The target is the gliding motility-associated lipoprotein GldH from Phocaeicola.

Target sequence: MAANTHIGSLSKQYHLSLLRPVPLDGWDKSDTLVYTLPNSIPTGNYEAEIGIRYQESYPYRDIWLEVSHNTKDTLTYVTDTLQLFLVDEAGNKTGNGLCGLYQCDLPYKASIPIRTEGSARTFRIVHIMTDNPLTGISDIGIRLRKPENQ

Starting minibinder sequence: MAKKLTKEERNARRDRRRAEALQKEKAKLEKKFPGKFNADFEPGQIFAVEALEGVSDEDFDEIYRALTDALGKVTEEEREAMK

A model of the two together, with the target as the first chain:
């Protein structure tokens, strides 16, 4: 492909951050967090991160999640099982702390296709820890970034 | 019971307070970054922030962090009030 394709492209970078609160009393395994993408989202390939806001009282070094999305084909969900570490190898929390609340944004996928033409392109997240409810999690988010010309 | 809230009422109060804090922060950010982002804050719903044309990664991160910091402050106020 010649340089003219790149020069003539209107494929700008795009950022979207979606955040859902977890109920004060804890996150039940049956509580699916649903993130509906705006209809105007540009098509392309997106870098995705999971945002986790958690309290100092959260007792684990990691969290296990099941993340599903129908962004390529709205009739079909792709489901991933994730283990996300909230601490580094030395055991130090990797998130930013503010008054006993920590926040980190962790890599999920380097490339998720988002195709257009429909309503209801969504991400769905549940936890798959043994605890029910899981306590100590304040909010869960999805950050999506489309690099220029993707 | 005048002081005892149900689970639903406690969550609704938290969600309303968060939405109010986010709207205040959004107004400040709109002055600093005019025309650079859209943001939507429904109580108990999606916190949605998207960049508009011409926004750098660094500017979007600043906007995002300012909003999440505002959430942190109101969350701490809620925690202190429950003690």
């Amino acid at each position: 492909m010649a340089a003219n394709t790149h020069i003539g492209s209107l494929s700008k970078q795009y950022h979207l951050s979606l955040l859902r609160p977890v109920p004060l009393d804890g996150w039940d395994k049956s509580d699916t967090l649903v993130y509906t993408l705006p209809n105007s989202i540009p098509t392309g390939n997106y870098e995705a991160e999971i945002g986790i806001r958690y309290q100092e009282s959260y007792p684990y070094r990691d969290i296990w999640l099941e993340v599903s999305h129908n962004t390529k084909d709205t009739l079909t969900y792709v489901t991933d099982t994730l283990q996300l570490f909230l601490v580094d190898e030395a055991g130090n929390k990797t998130g930013n702390g503010l008054c006993g609340l920590y926040q980190c944004d962790l890599p999920y996928k380097a490339s998720i296709p988002i195709r257009t033409e429909g309503s209801a392109r969504t991400f769905r997240i549940v936890h798959i820890m043994t605890d029910n409810p899981l306590t100590g999690i304040s909010d869960i988010g999805i950050r999506l970034r489309k690099p220029e010309n993707q | 019971m005048a002081k005892k809230l149900t689970k639903e009422e406690r969550n609704a109060r938290r969600d309303r307070r968060r939405a109010e804090a986010l709207q205040k922060e959004k107004a400040k950010l709109e002055k600093k970054f005019p025309g650079k982002f859209n943001a939507d804050f429904e109580p108990g719903q999606i916190f949605a922030v998207e960049a508009l044309e011409g926004v750098s990664d660094e500017d979007f991160d600043e906007i995002y962090r300012a909003l999440t910091d505002a959430l942190g402050k109101v969350t701490e106020e809620e925690r202190e009030a429950m003690k």

All structures and binding outcomes described here were predicted by computation, and none was measured.

D15P made the binder bind the target worse in the prediction. In the binder's first helix, Asp15 had only grazed target Pro21, but with proline there, nearby binder Asn11 lost its hold on target Pro23 and Leu24. Proline cannot donate a backbone hydrogen bond and probably disturbed the helix. The mutation was dropped.

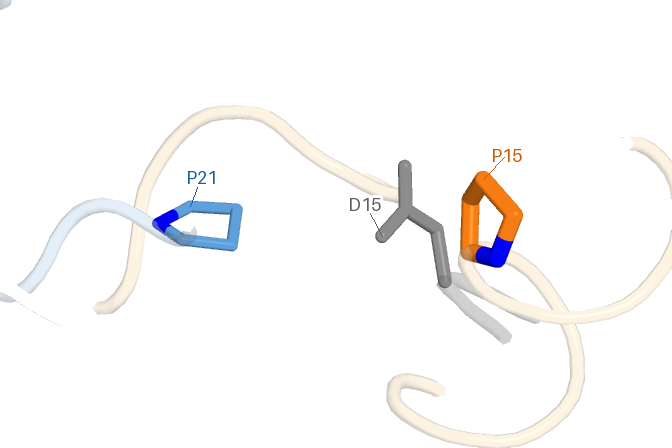
D15P near target Pro21, with the old side chain in gray, the new one in orange and target residues in blue. In every panel, a dashed line is a polar contact in that particular model; some don't hold up in repeat predictions, and the text doesn't count them.

D69Q likely left complex formation unaffected. Aspartate and glutamine at this position in the binder's second helix both just brushed target Leu98, so removing the charge seemed to matter little. The starting design stayed in place.

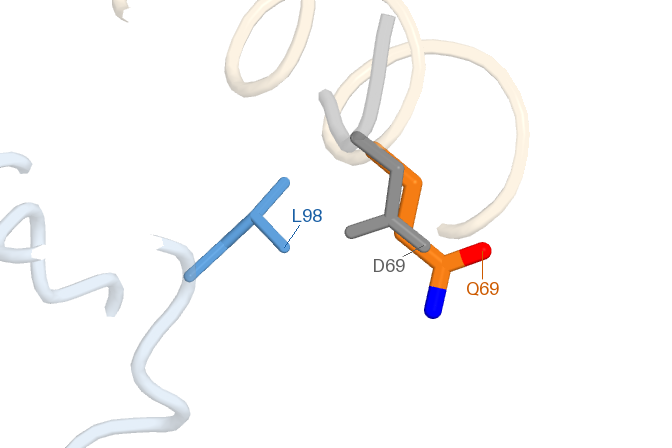
D69Q beside target Leu98.

The thing to know about S56T is that it left the predicted interaction with the target much as it was. The binder's loop serine had lightly touched target Gln13, and threonine, larger by a methyl group, added only a glancing contact with target His15. It was not kept.

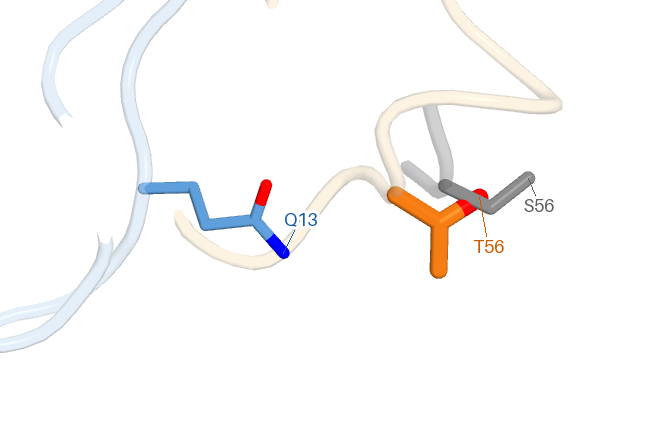
S56T beside target Gln13.

With R10I, the binder was predicted to bind about as well as before. Its first helix gave up the salt bridge from Arg10 to target Asp25, and isoleucine scarcely reached target Leu24. Binder Asn11 gained a hydrogen bond to that same aspartate, which may have compensated. The starting design remained the best design so far.

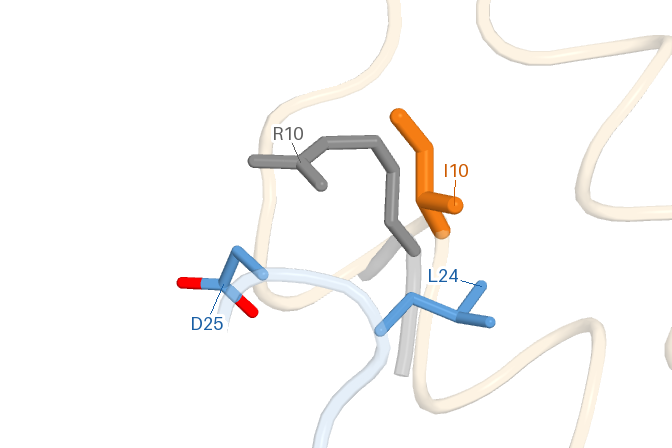
R10I with target Leu24 and Asp25.

F60L and Y64S together likely disfavored complex formation. In the binder's second helix, Phe60 had rested against target His15 and Ser17, whereas leucine reached only His15. Binder Tyr64 had lain against target Ser17 and Arg143 and hydrogen-bonded to Gln103 and Asp105, while serine made no lasting contact. The smaller side chains probably covered the target's sheet less well, though neither mutation was tested alone. Both were dropped.

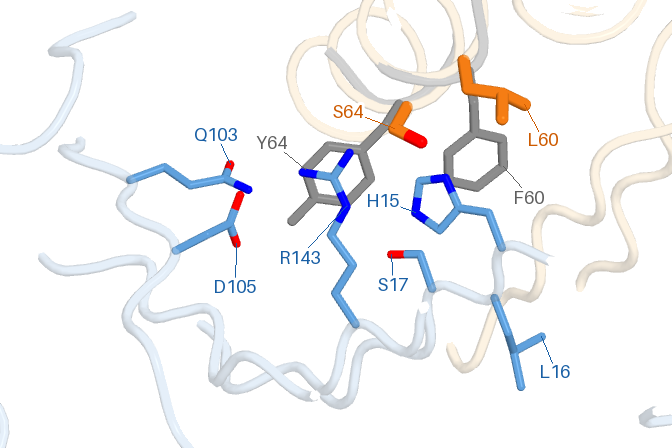
F60L and Y64S with target His15, Ser17, Gln103, Asp105 and Arg143.

R14S weakened the modelled interaction with the target. From the binder's first helix, Arg14 had hydrogen-bonded to the backbone of target Val22 and leaned on Leu24. Serine, presumably too short to reach that loop, did neither, and binder Asn11 also let go of target Leu24. New contacts elsewhere did not make up the difference, so arginine stayed.

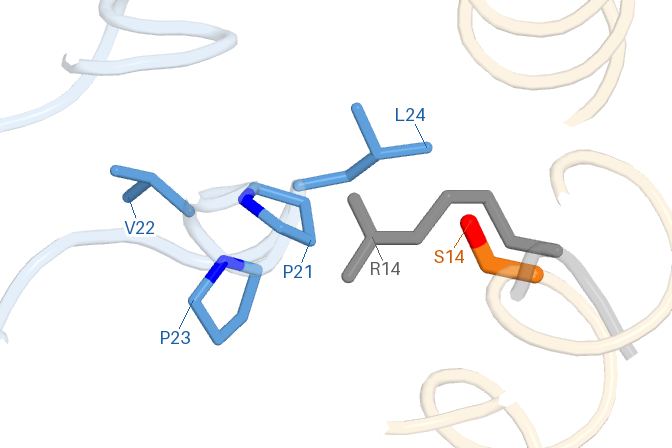
R14S against the target stretch from Pro21 to Leu24.

K7R made no real difference to predicted binding. Lys7, in the binder's first helix, already lay against target Asp25, and arginine added a salt bridge to it, while binder Asn11 lost its packing against target Leu24. Surface salt bridges often yield little because water competes for both charges. The mutation was left behind.

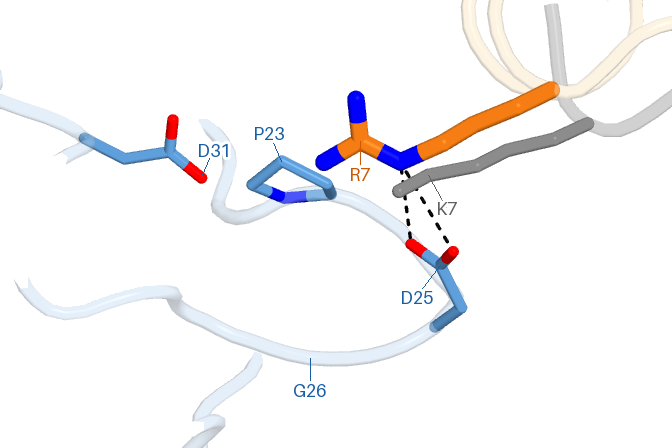
K7R near target Pro23, Asp25, Gly26 and Asp31.

R79Y likely favored complex formation. Near the end of the binder's second helix, Arg79 had hardly met target Cys99. Tyrosine settled against target Leu24 and Gln55 and hydrogen-bonded to the backbone of Ile137, and binder Glu78 and Met82 also closed in on target Leu24. Better cover for that nonpolar side chain plausibly outweighed the packing lost at target Leu101 and Gln103. This became the best design so far.

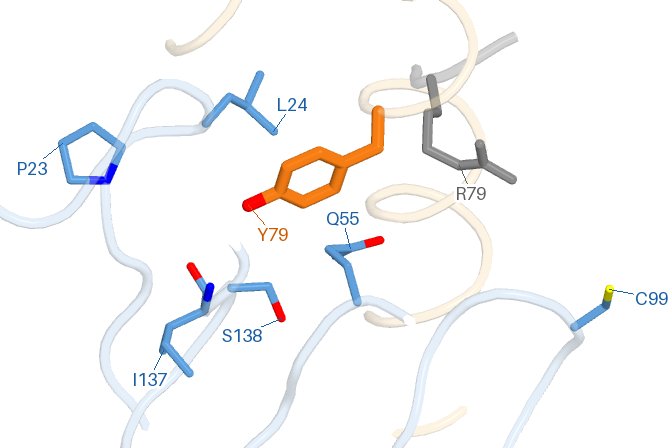
R79Y among target Leu24, Gln55, Cys99 and Ile137.

The main point about A48V and E76A, added together to that design, is that they left the computed interaction about the same. Val48 in the binder's second strand packed against target Leu18, which alanine had only skimmed. In the second helix, Ala76 kept glutamate's contact with target Cys99 and added Leu101. Other contacts came and went, and the pair was not carried forward.

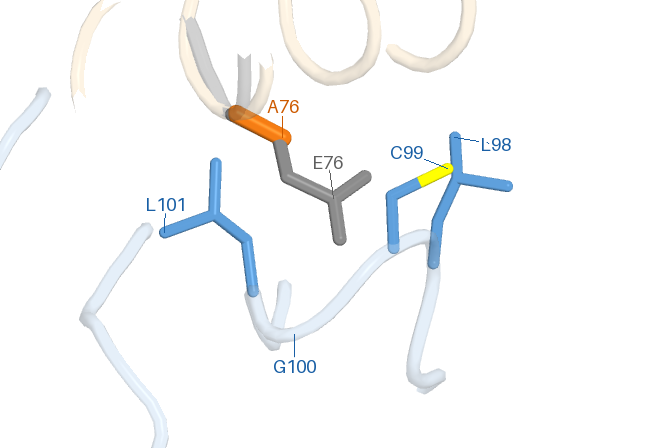
E76A beside the target stretch from Leu98 to Leu101.

Y79L left the binder binding about equally well in the model. Leucine still packed against target Leu24 and Gln55 but could not hydrogen-bond to the Ile137 backbone. This suggested that tyrosine's advantage over arginine came mostly from packing, with the hydroxyl dispensable. The best design so far kept Tyr79.

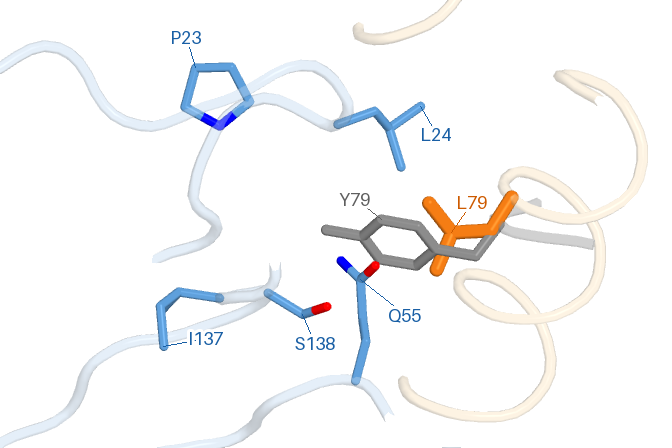
Y79L with target Leu24, Gln55, Ile137 and Ser138.

Y64W likely had little effect on complex formation. Tryptophan held on to target Ser17, exchanged Arg143 for Leu19 and lost the hydrogen bond to Asp105. Set beside the earlier design containing Y64S, this suggested that bulk at binder position 64 mattered more than a particular hydrogen bond. Tyrosine was retained.

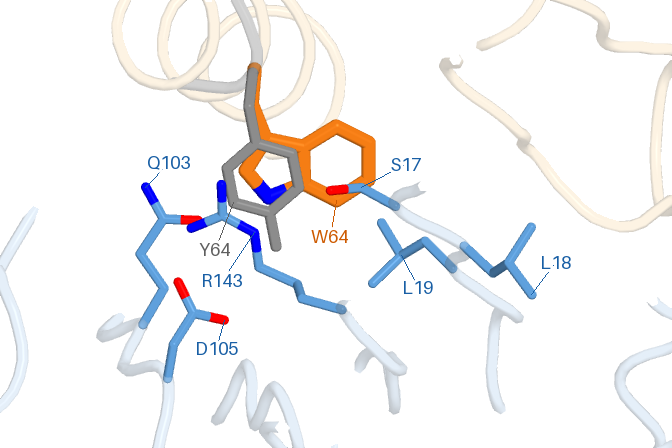
Y64W with target Ser17, Leu19, Asp105 and Arg143.

The thing to know about F47L is that it strengthened the predicted interaction. In the binder's second strand, both phenylalanine and leucine paired backbone to backbone with target Leu19 and packed against it. Elsewhere, binder Met82 gained contact with target Asp25, and binder Tyr64 lost its hydrogen bond to target Asp105. These contacts did not explain the gain. F47L joined R79Y in the best design so far.

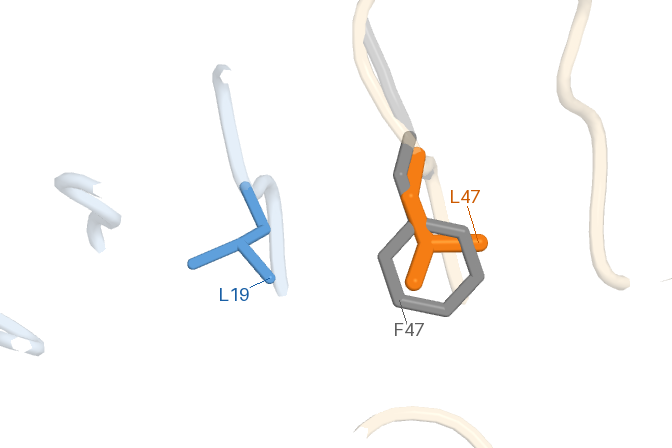
F47L beside target Leu19.

E50R made predicted binding far worse. Glu50, in the binder's second strand, had hydrogen-bonded to target Tyr14 and packed against it. The arginine design could not be placed reliably on the target, so its contacts were unknown. Reversing the charge may have spoiled the tyrosine contact and unsettled the strand pairing on either side. The mutation was rejected.

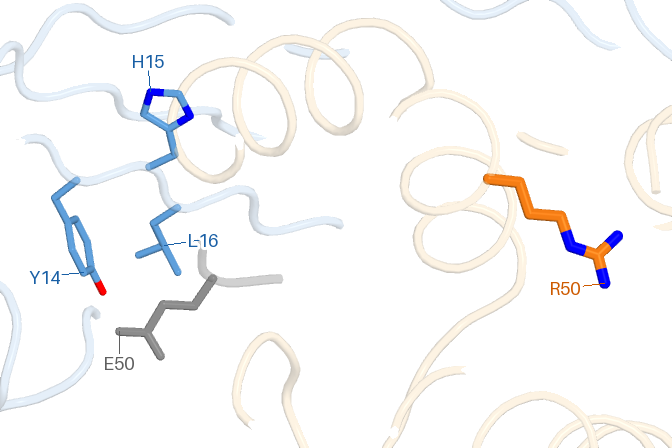
E50R laid onto the earlier design's pose, with target Tyr14, His15 and Leu16.

L47V with R65E likely left complex formation about where it was. Binder Val47 made a backbone hydrogen bond to target Arg20, while the pairing with target Leu19 passed to binder Ile46, which lost its own packing. That looked like a local slip of the strand. In the second helix, Glu65 only brushed target Asn96, whose backbone the arginine had hydrogen-bonded. Neither mutation was kept.

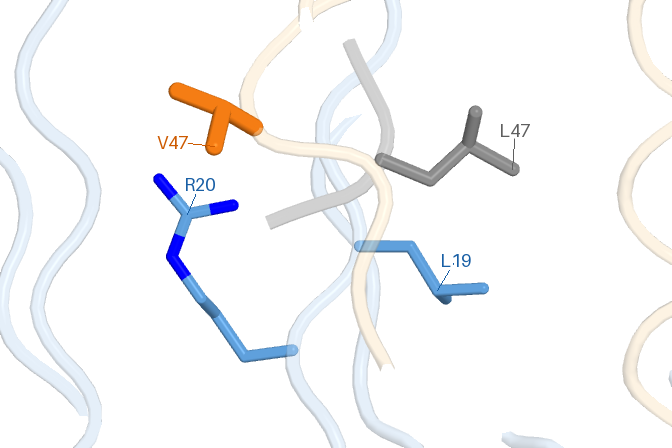
L47V with target Leu19 and Arg20.

F60Y left the modelled strength of the interaction essentially alone. The binder's ring still lay against target His15, and its new hydroxyl hydrogen-bonded to target Ser17, including the backbone. Those bonds may only have repaid the cost of taking the hydroxyl out of water. Phenylalanine stayed.

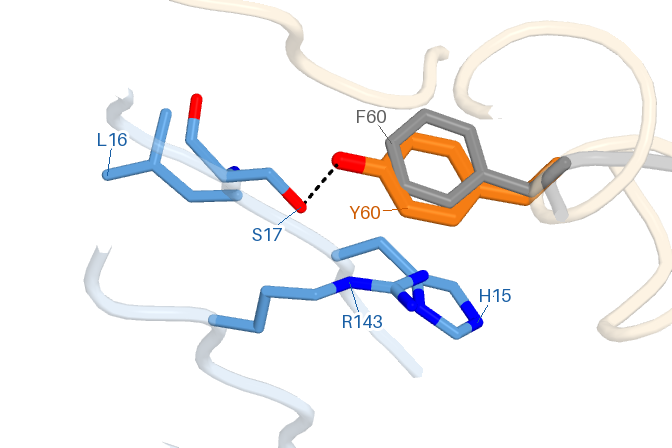
F60Y with target His15, Leu16, Ser17 and Arg143.

With V49E and A51Y, the binder was predicted to bind far worse. Val49 and Ala51 in its second strand had paired through their backbones with target Ser17 and His15, respectively. Neither replacement held a stable contact, and binder Ile46 came away from target Leu18, Arg20 and Tyr35. The new charge, the bulky ring or both probably prevented the strands from lying together. The pair was discarded.

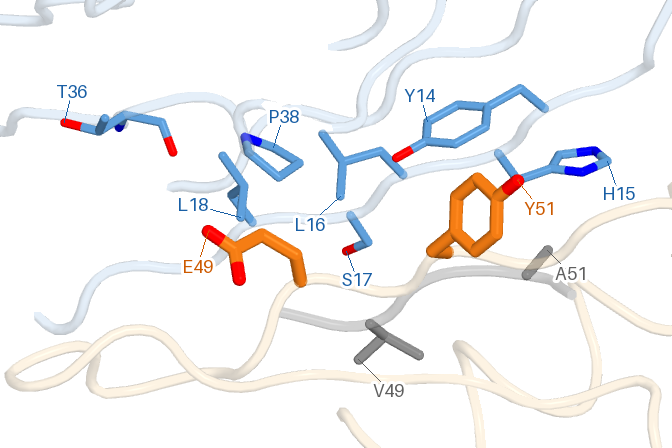
V49E and A51Y along the target strand from Tyr14 to Leu18.

F41I and E76A together likely favored complex formation. Position 41, in the binder's first strand, had no lasting target contact before or after, while position 76 shifted its packing from target Cys99 to Leu101. Binder Lys7 gained a salt bridge to target Asp25, and binder Arg14 and Arg18 settled against target Pro21, although Arg18 lost its salt bridge to target Asp139. The binder may have reseated slightly, but neither mutation could take the credit alone, and E76A had brought no gain alongside A48V. Both were kept.

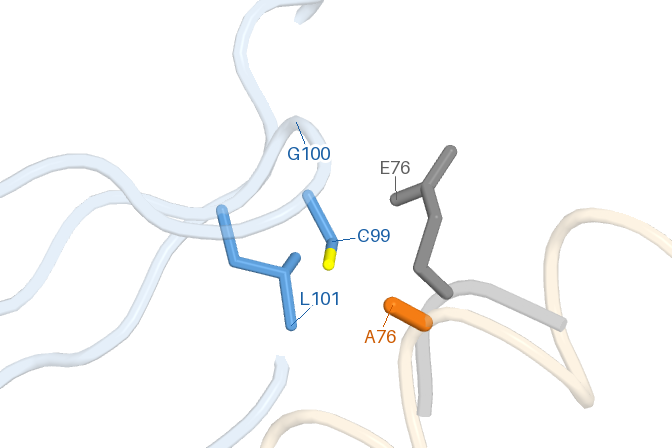
E76A with target Cys99, Gly100 and Leu101.

The best design overall combined F41I, F47L, E76A and R79Y. It was predicted to bind far better than the starting design, and its interface was modelled with confidence.

Final sequence: MAKKLTKEERNARRDRRRAEALQKEKAKLEKKFPGKFNADIEPGQILAVEALEGVSDEDFDEIYRALTDALGKVTAEEYEAMK

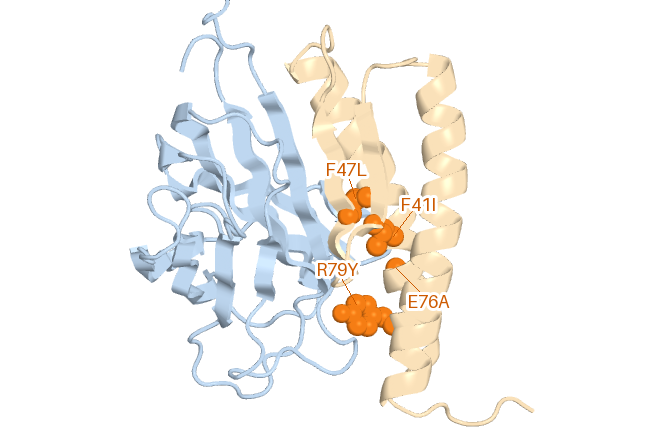
The whole final complex, with the target in pale blue, the binder in pale orange and the side chains that differ from the start as orange spheres.

The predictions favored a binder that laid a strand along target His15 to Leu19, paired through the backbones of binder positions 47, 49 and 51. On that binder strand, Ile46 supplied nonpolar packing, leucine served better than phenylalanine at 47, and compact Val49 and Ala51 flanked Glu50, the partner of target Tyr14. The largest predicted losses came here, from arginine at 50 and from glutamate at 49 combined with tyrosine at 51.

On the binder's second helix, the predictions favored aromatic residues at 60 and 64 over target His15, Ser17 and Arg143, with some freedom in the choice of ring. They also favored tyrosine or leucine at 79 against target Leu24 and Gln55. Alanine at 76, facing target Leu101, was favored in combination with isoleucine at 41. The first helix did best with the long reach of Arg14 to the backbone of target Val22. Changes to avoid included serine at 14, proline at 15 and shrinking 60 and 64 together, while extra polar contacts from binder positions 7 and 60 brought no predicted gain.